# A minibinder against a Sunxiuqinia NigD-like protein

The target was the NigD-like C-terminal beta sandwich domain-containing protein from Sunxiuqinia.

Target sequence: MNKFSLILLLAFIWACTEKQEVPDLKIKTTGVSDYVDLNFSNADSLMNDPVKINTVKVEGDLLIVNLSYGGGCKVHTIDLARVHPWCGTPPLPPPSFEIRHNANNDFCEAWFTETLQFDISRLRESGESPVTFTFSATGYGDEHFQKELSYEFE

Starting minibinder: GITVEKYTREEVEEELGVDADRFKYGPYLYVIRDDDDNSYTVAPKDDDEDIEAFLEEEVERFLELLAQ

The predicted pose of the binder on its target:
Amino acid sequence: MNKFSLILLLAFIWACTEKQEVPDLKIKTTGVSDYVDLNFSNADSLMNDPVKINTVKVEGDLLIVNLSYGGGCKVHTIDLARVHPWCGTPPLPPPSFEIRHNANNDFCEAWFTETLQFDISRLRESGESPVTFTFSATGYGDEHFQKELSYEFE
Amino acid sequence: GITVEKYTREEVEEELGVDADRFKYGPYLYVIRDDDDNSYTVAPKDDDEDIEAFLEEEVERFLELLAQ
């Protein structure tokens, strides 16, 4: 019996929205990133170190990804890349996105989990809603994540 | 806010999906979380006698890595 604890209260502490003066890197920049276009000429410009995808979903114009990776000693970079076909022969495949992870050779043992948000509204340029697309990521070992998703817009 | 929670190796796998075998030491792992669904799982070495100091350092590192 129990277990509905409590959170009802919400001690609403919206204090983190007040401007403090410390010149901190503003986490209040929404944390939303744009995606990068990869084609055959720049395909190697982003590293492809392993990452584990825990969840991925579309909400509004955002692709929201919860992912994990090993590290703890260096800064990592995570990009969403749209991978374009080498040569467009109809019928063209759906848009394809990959997570690109640069672990910066971080061999440390800690395990990070982050939620990232990517603006995918440029998919509107295809003209019609919904847009079905593929999302993938290179995992650890021989694992590979792949999921089809749908972006609706007005 | 930052929270720190202590997990057994079984709990971290069952509740969080973290592969406990990546950590060589300790029967316990510590998960540091912020309010934005970010987390950082660490293990002190077996010979680390000052867990509080270890966790204070790892919390600071978590915040530094997120700020970049």

Every structure and outcome described here came from computational prediction, and none from experiment.

## The second helix and the loops flanking the third strand

Round 1 checked D37T+R61W in silico, and it looked like a large downgrade. The binder's R61, on its second helix, had rested against target G72 and C73 and hydrogen-bonded to their backbone, while D37, in a binder loop, had only grazed target N66 and T113 through T115. The double mutant could not be placed reliably. Tryptophan cannot reproduce arginine's array of hydrogen-bond donors, but the blame could not be divided between the two mutations.

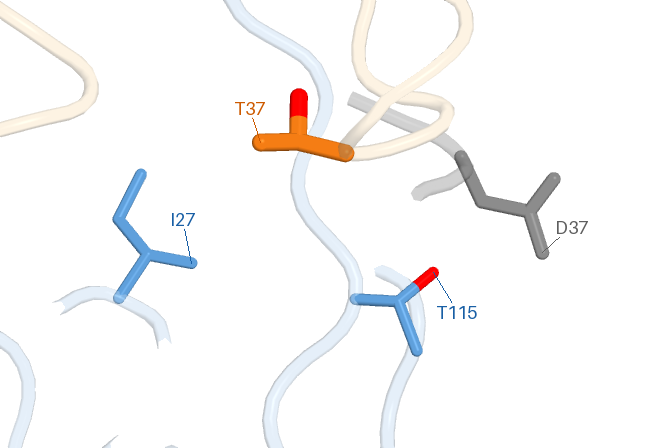
D37T near target I27 and T115, with the old side chain in gray, the new one in orange and target residues in blue. Each close-up shows one of several predicted models, with close polar atoms joined by dashes; a bond that most other predictions lack is treated as absent in the text.

Round 2 brought R61L alone, which was predicted to hurt binding badly. No dependable pose emerged. Arginine suits a target loop with exposed backbone because it can lie along the chain and donate hydrogen bonds to its carbonyls. Leucine presumably gave up those bonds without supplying enough contact in return.

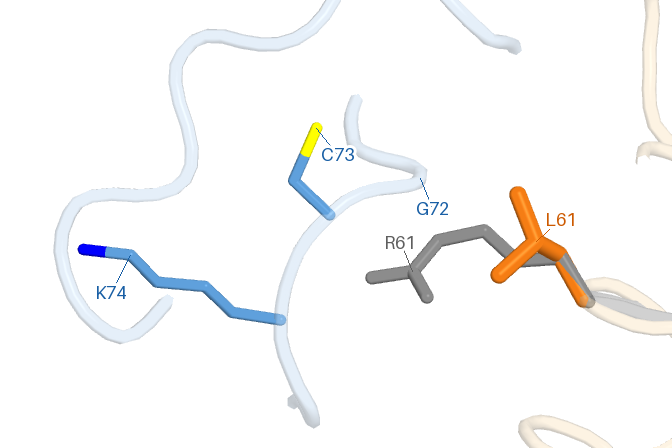
R61L beside target G72, C73 and K74.

In round 3, A67E left predicted target engagement comparable to that of the incumbent, the best design so far. Neither alanine nor glutamate at this second-helix position made lasting contact with the target, which probably explains why the added charge mattered little. The binder's R61 lost its packing against target G72 at no evident cost. The mutation was not kept.

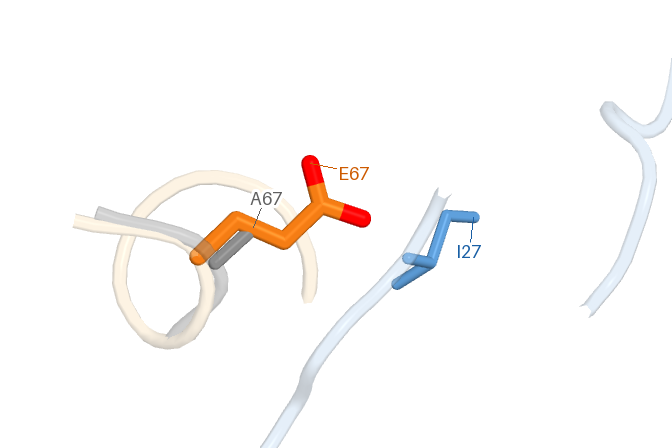
A67E, shown with target I27.

Round 4 put D36P+A43R through the calculation, and the pair came out far worse. Both binder loop residues had been peripheral, D36 brushing target T115 and A43 brushing target E109, yet the variant had no convincing placement. Such faint contacts do not explain the loss. Proline may have strained its loop, or arginine may have been too large for the space around the alanine.

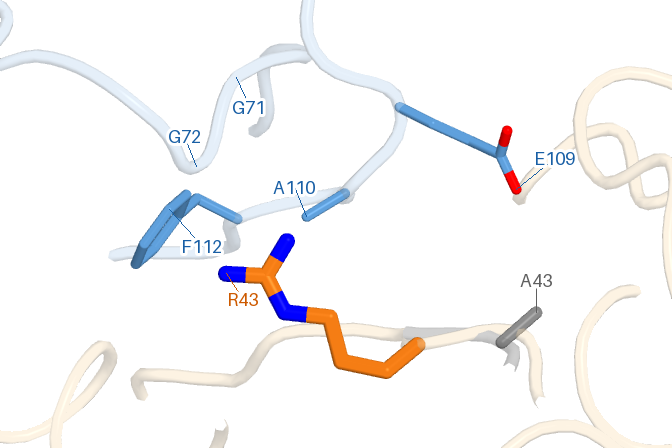
A43R with target G71, G72, E109, A110 and F112.

Next came F23N+N38L in round 5, which sharply weakened modelled binding. In the binder's loops, F23 had leaned on target E109 and A110, while N38 had lain against target E114 and hydrogen-bonded to the backbone of T115. The variant's position was uncertain. One mutation removed a broad aromatic face and the other a polar amide, and either could have mattered.

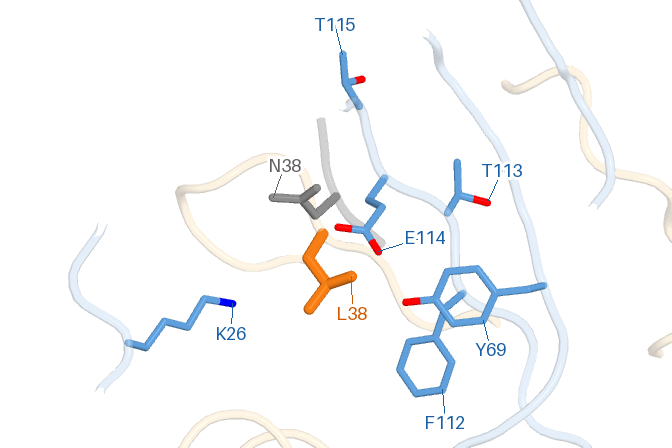
N38L among target K26, Y69 and F112 through T115.

With R22E in round 6, computed engagement fell far below the incumbent's. From its binder loop, R22 had hydrogen-bonded to the backbone of target C108 and E109 while lying against E109 and W111. The glutamate variant gave no trustworthy pose. A carboxylate cannot donate those bonds, and its negative charge would probably be unwelcome beside target E109.

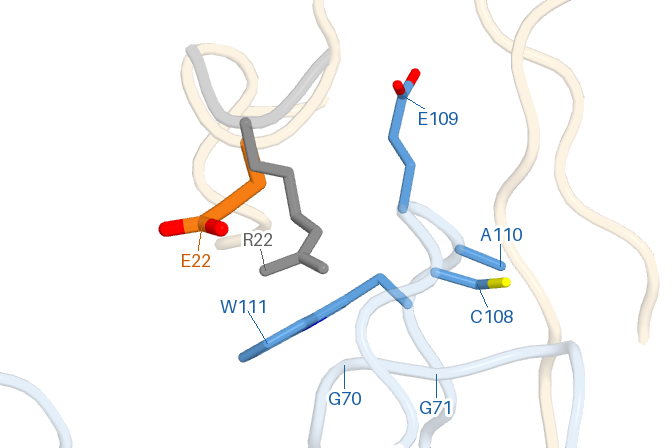
R22E with target G70, G71 and C108 through W111.

Round 7 tested R61V in silico, and it looked like a downgrade. Valine only skimmed target G72, where arginine had both packed and hydrogen-bonded along G72 and C73. A short, beta-branched side chain probably could not span the gap from helix to target loop. The contacts do not explain why it suffered less than leucine.

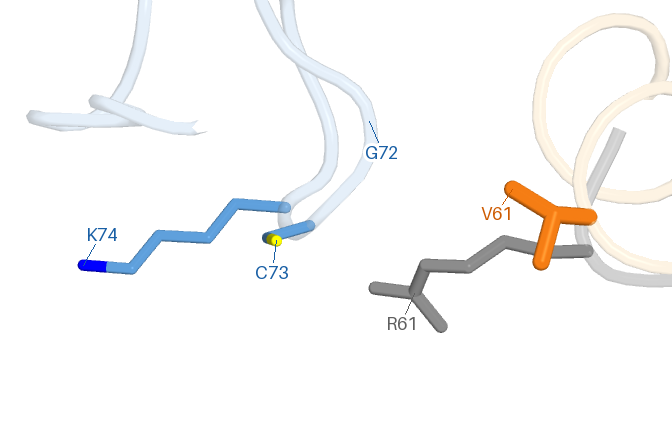
R61V facing target G72, C73 and K74.

Round 8 turned to D37M+N38I, which was predicted to damage binding severely. Binder D37 had made only glancing contacts, but N38 had engaged target E114 and the backbone of T115. With both replaced, no reliable arrangement appeared. Adjacent hydrophobic residues may suit this loop poorly, since aspartate and asparagine often support turns as well as offering polar contacts.

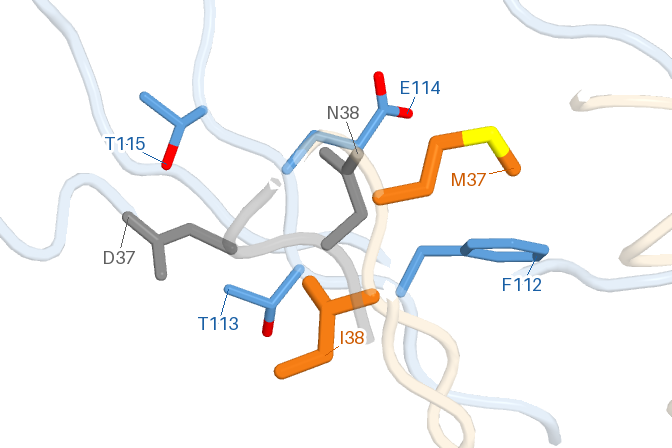
D37M+N38I alongside target F112 through T115.

The modelled effect of L65S in round 9 was a steep drop in engagement. From the binder's second helix, L65 had covered target G72 and F112, and the serine variant could not be positioned with any certainty. Serine was probably too short to reach that surface, and it is also a weaker helix former.

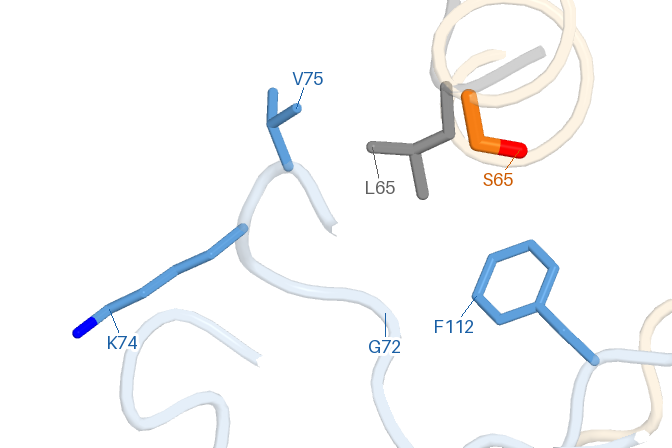
L65S with target G72, K74, V75 and F112.

## Around target W111 and the rim of the site

Round 10 checked F23Y computationally, and it looked like a major downgrade. The binder's phenylalanine had sat against target E109 and A110, and adding a hydroxyl was enough to leave the pose unresolved. The tip of the ring may have had no spare room, or no partner for a polar group.

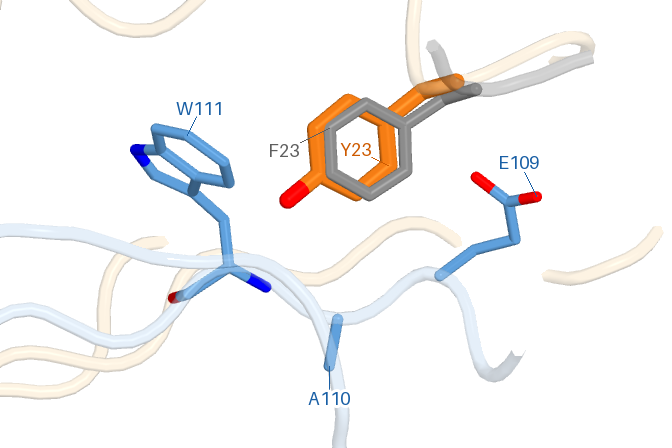
F23Y beside target E109, A110 and W111.

Round 11 paired T41V+R61Y, and predicted binding suffered. On the binder's third strand, V41 kept threonine's main-chain hydrogen bond to target W111. Binder Y61 still touched target G72, but bonded to the backbone of K74 in place of G72 and C73. Elsewhere, binder R22 lost its bond to target C108, and binder L65 came away from target G72. The new bond apparently did not offset these losses, though neither mutation was isolated.

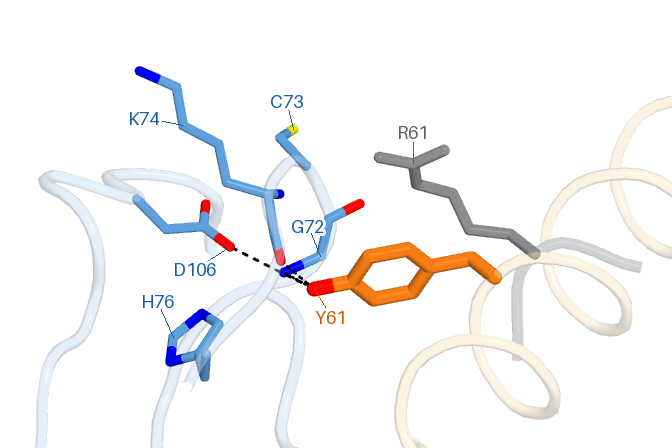
R61Y with target G72, C73, K74, H76 and D106.

In round 12, R22N greatly reduced predicted engagement relative to the incumbent. No credible pose replaced the one in which binder R22 had held target C108, E109 and W111. Asparagine is neutral and can donate hydrogen bonds, so repulsion alone was unlikely to explain the earlier glutamate result. Arginine's reach, its positive charge or both seemed to matter.

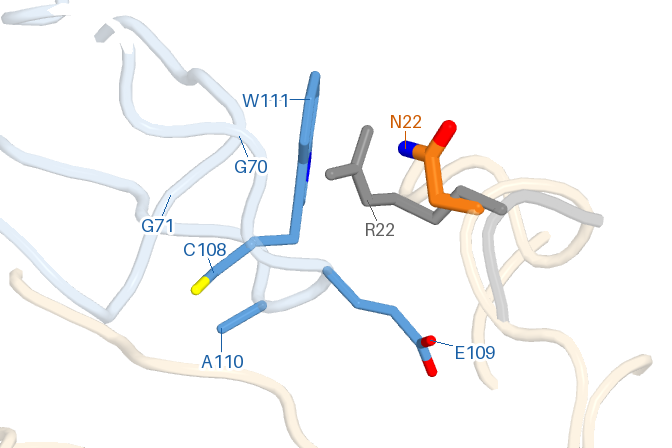
R22N near target G70, G71 and C108 through W111.

Round 13 tried G17E in silico, and it looked like an upgrade. The glycine, in a binder loop, had scarcely reached K52 on a target strand, whereas glutamate formed a salt bridge with it. Binder R61 lost its packing against target G72, but pairing an acid with the nearby lysine evidently counted for more. G17E was carried forward, and this design replaced the starting sequence as the incumbent.

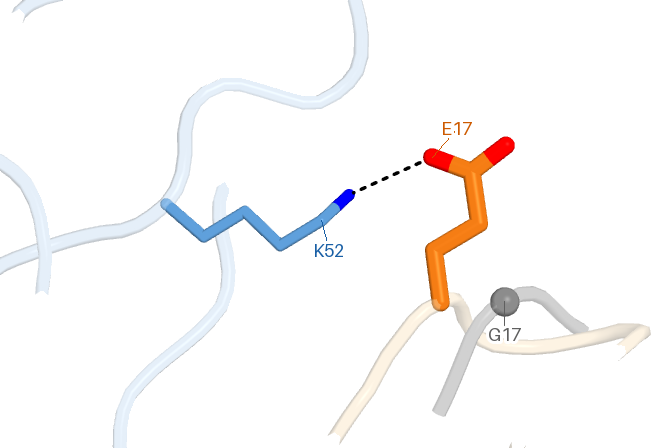
G17E and target K52.

Then came T41I in round 14, at a heavy cost to modelled binding. Isoleucine preserved the binder strand's backbone bond to target W111 and added side-chain contact with it. However, the pose shifted, breaking the salt bridge from binder E17 to target K52 and separating binder L65 from target G72. The extra bulk seems to have won a local contact by displacing the rest of the binder.

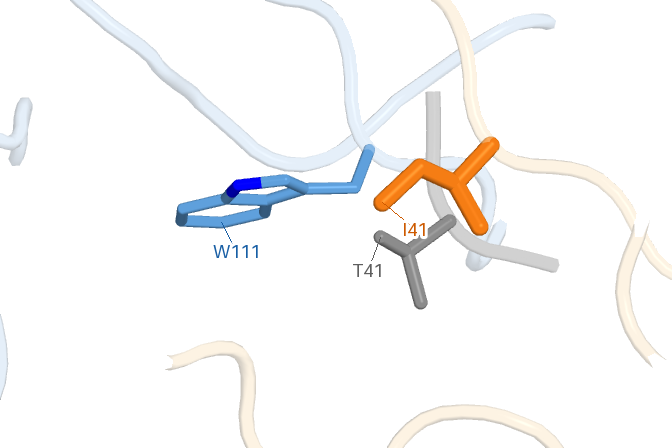
T41I next to target W111.

## Along the target's pairing strand and neighbouring loops

Under N38Y+Y40V in round 15, computed engagement dropped far below the incumbent's. Y40, on the binder's third strand, had spanned target G72, A110 and F112, while binder N38 had met target E114 and T115. The variant found no well-defined placement. Valine could hardly cover the same area as tyrosine, although a bulky ring at position 38 may have contributed too.

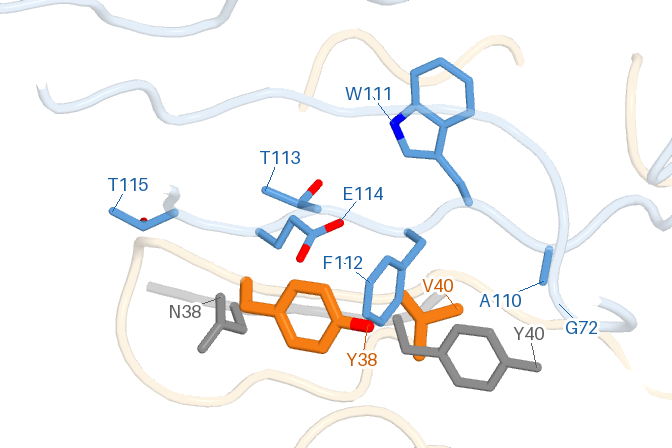
N38Y+Y40V with target G72 and A110 through T115.

Round 16 ran R22I+D36A through the prediction, and it looked like a severe downgrade. In this incumbent, binder R22 had bonded to the backbone of target C108, E109 and A110 and lain against E109 and W111, whereas binder D36 had merely brushed target T115. No dependable complex emerged. Isoleucine's side chain has no hydrogen-bond donor, and the earlier single mutations made position 22 the likelier culprit, without clearing D36A.

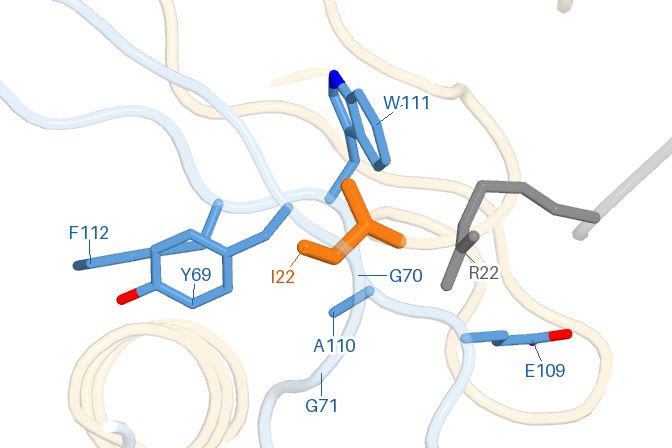
R22I among target Y69 through G71 and E109 through F112.

Round 17 brought R61F+L65Q, which was predicted to help binding greatly. On the binder's second helix, F61 traded arginine's hydrogen bond with the backbone of target G72 for packing across G72, C73, K74 and F112. Binder L65 had touched target G72 and F112. Its replacement, Q65, stayed against F112, extended to target V75 and H76, and hydrogen-bonded to target Y69, E114 and the backbone of H76.

The neighbours adjusted as well. Binder D37 moved its backbone hydrogen bond from target N66 to T115, binder E64 met target V75, and binder L66 shifted from target F112 to E114, against which binder N38 no longer packed. Plausibly, the flat ring covered the target loop while glutamine, longer than serine and more polar than leucine, reached hydrogen-bond partners beside it. Neither mutation was tested alone, so the credit belonged to the pair. Both joined G17E in the new incumbent.

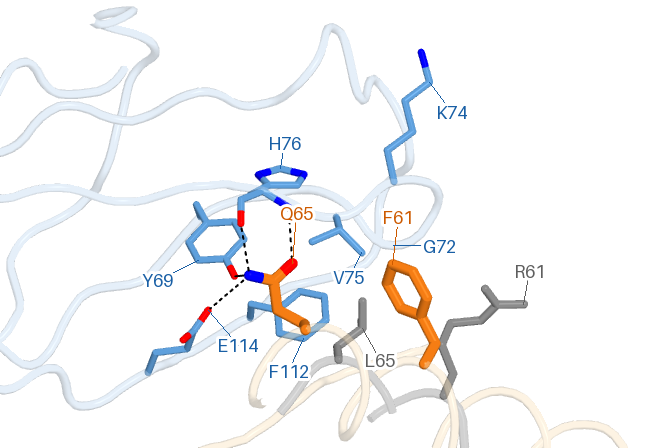
R61F+L65Q with target Y69, G72, K74, V75, H76, F112 and E114.

In round 18, F23L+L66N left predicted engagement much lower than the incumbent's. Binder F23 had rested on target E109 and A110, and binder L66 on target E114, but the variant could not be placed securely. Leucine lacks the flat face of phenylalanine, and asparagine offers less nonpolar surface than leucine and favors helices less. Either change could have been responsible.

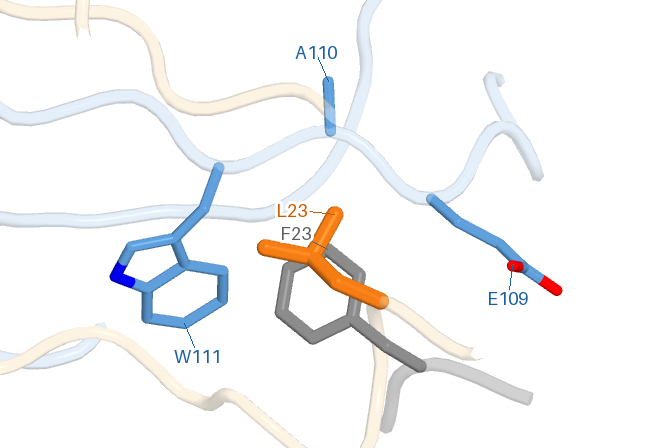
F23L near target E109, A110 and W111.

Round 19 checked D37G in silico, and it looked like a large downgrade. Binder D37 had made a backbone hydrogen bond with target T115, and the glycine variant had no settled pose. Glycine could in principle make that bond too, so the contact alone does not explain the result. Added flexibility may have loosened the loop leading into the binder's third strand.

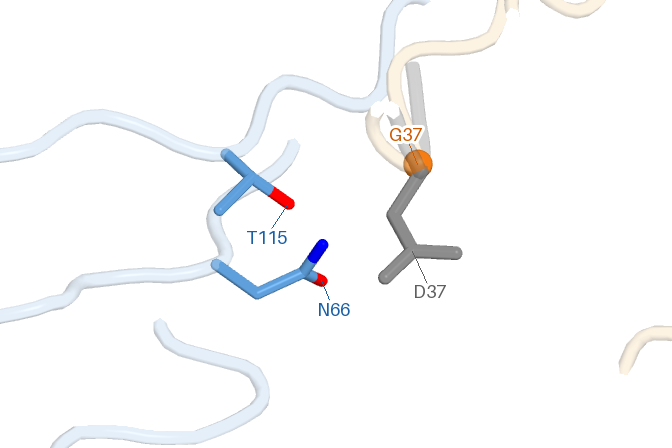
D37G with target N66 and T115.

## The interface as a whole

The best design carried G17E+R61F+L65Q. It was predicted to bind far better than the starting design, and its interface was modelled with confidence.

Final minibinder: GITVEKYTREEVEEELEVDADRFKYGPYLYVIRDDDDNSYTVAPKDDDEDIEAFLEEEVEFFLEQLAQ

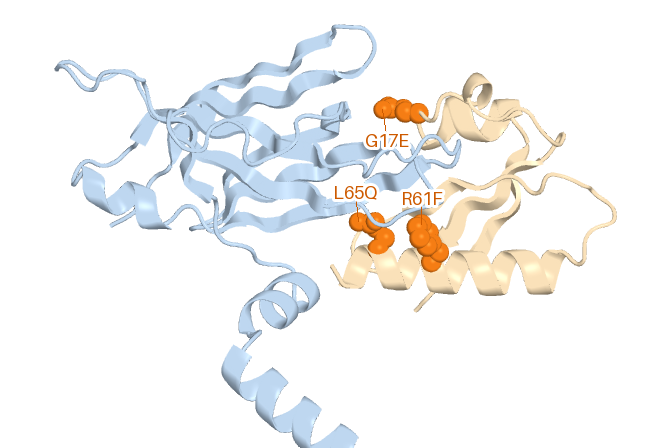
The whole final complex, with the target in pale blue, the binder in pale orange and the side chains changed by G17E+R61F+L65Q as orange spheres.

The predictions favored a binder whose third strand paired with the target's, through backbone bonds from binder S39 to target T113 and from binder T41 to target W111. Threonine suited position 41, where the larger isoleucine shifted the pose. Binder Y40 spanned target G72, A110 and F112, and the polar binder residues D37 and N38 held target T115, although Y40 and N38 were only ever changed alongside other mutations. Against the target loop from C108 to A110, the preference was for a long, positive hydrogen-bond donor at binder position 22 and a plain phenyl ring at 23.

On the second helix, the predictions favored phenylalanine at 61 together with glutamine at 65, combining broad packing on the target's G72 to H76 loop and F112 with hydrogen bonds to Y69, H76 and E114. They also favored glutamate at binder position 17, opposite target K52. They argued against replacing the binder's R22, adding a hydroxyl to F23, putting glycine at 37, placing leucine or valine at 61, and shortening position 65 to serine.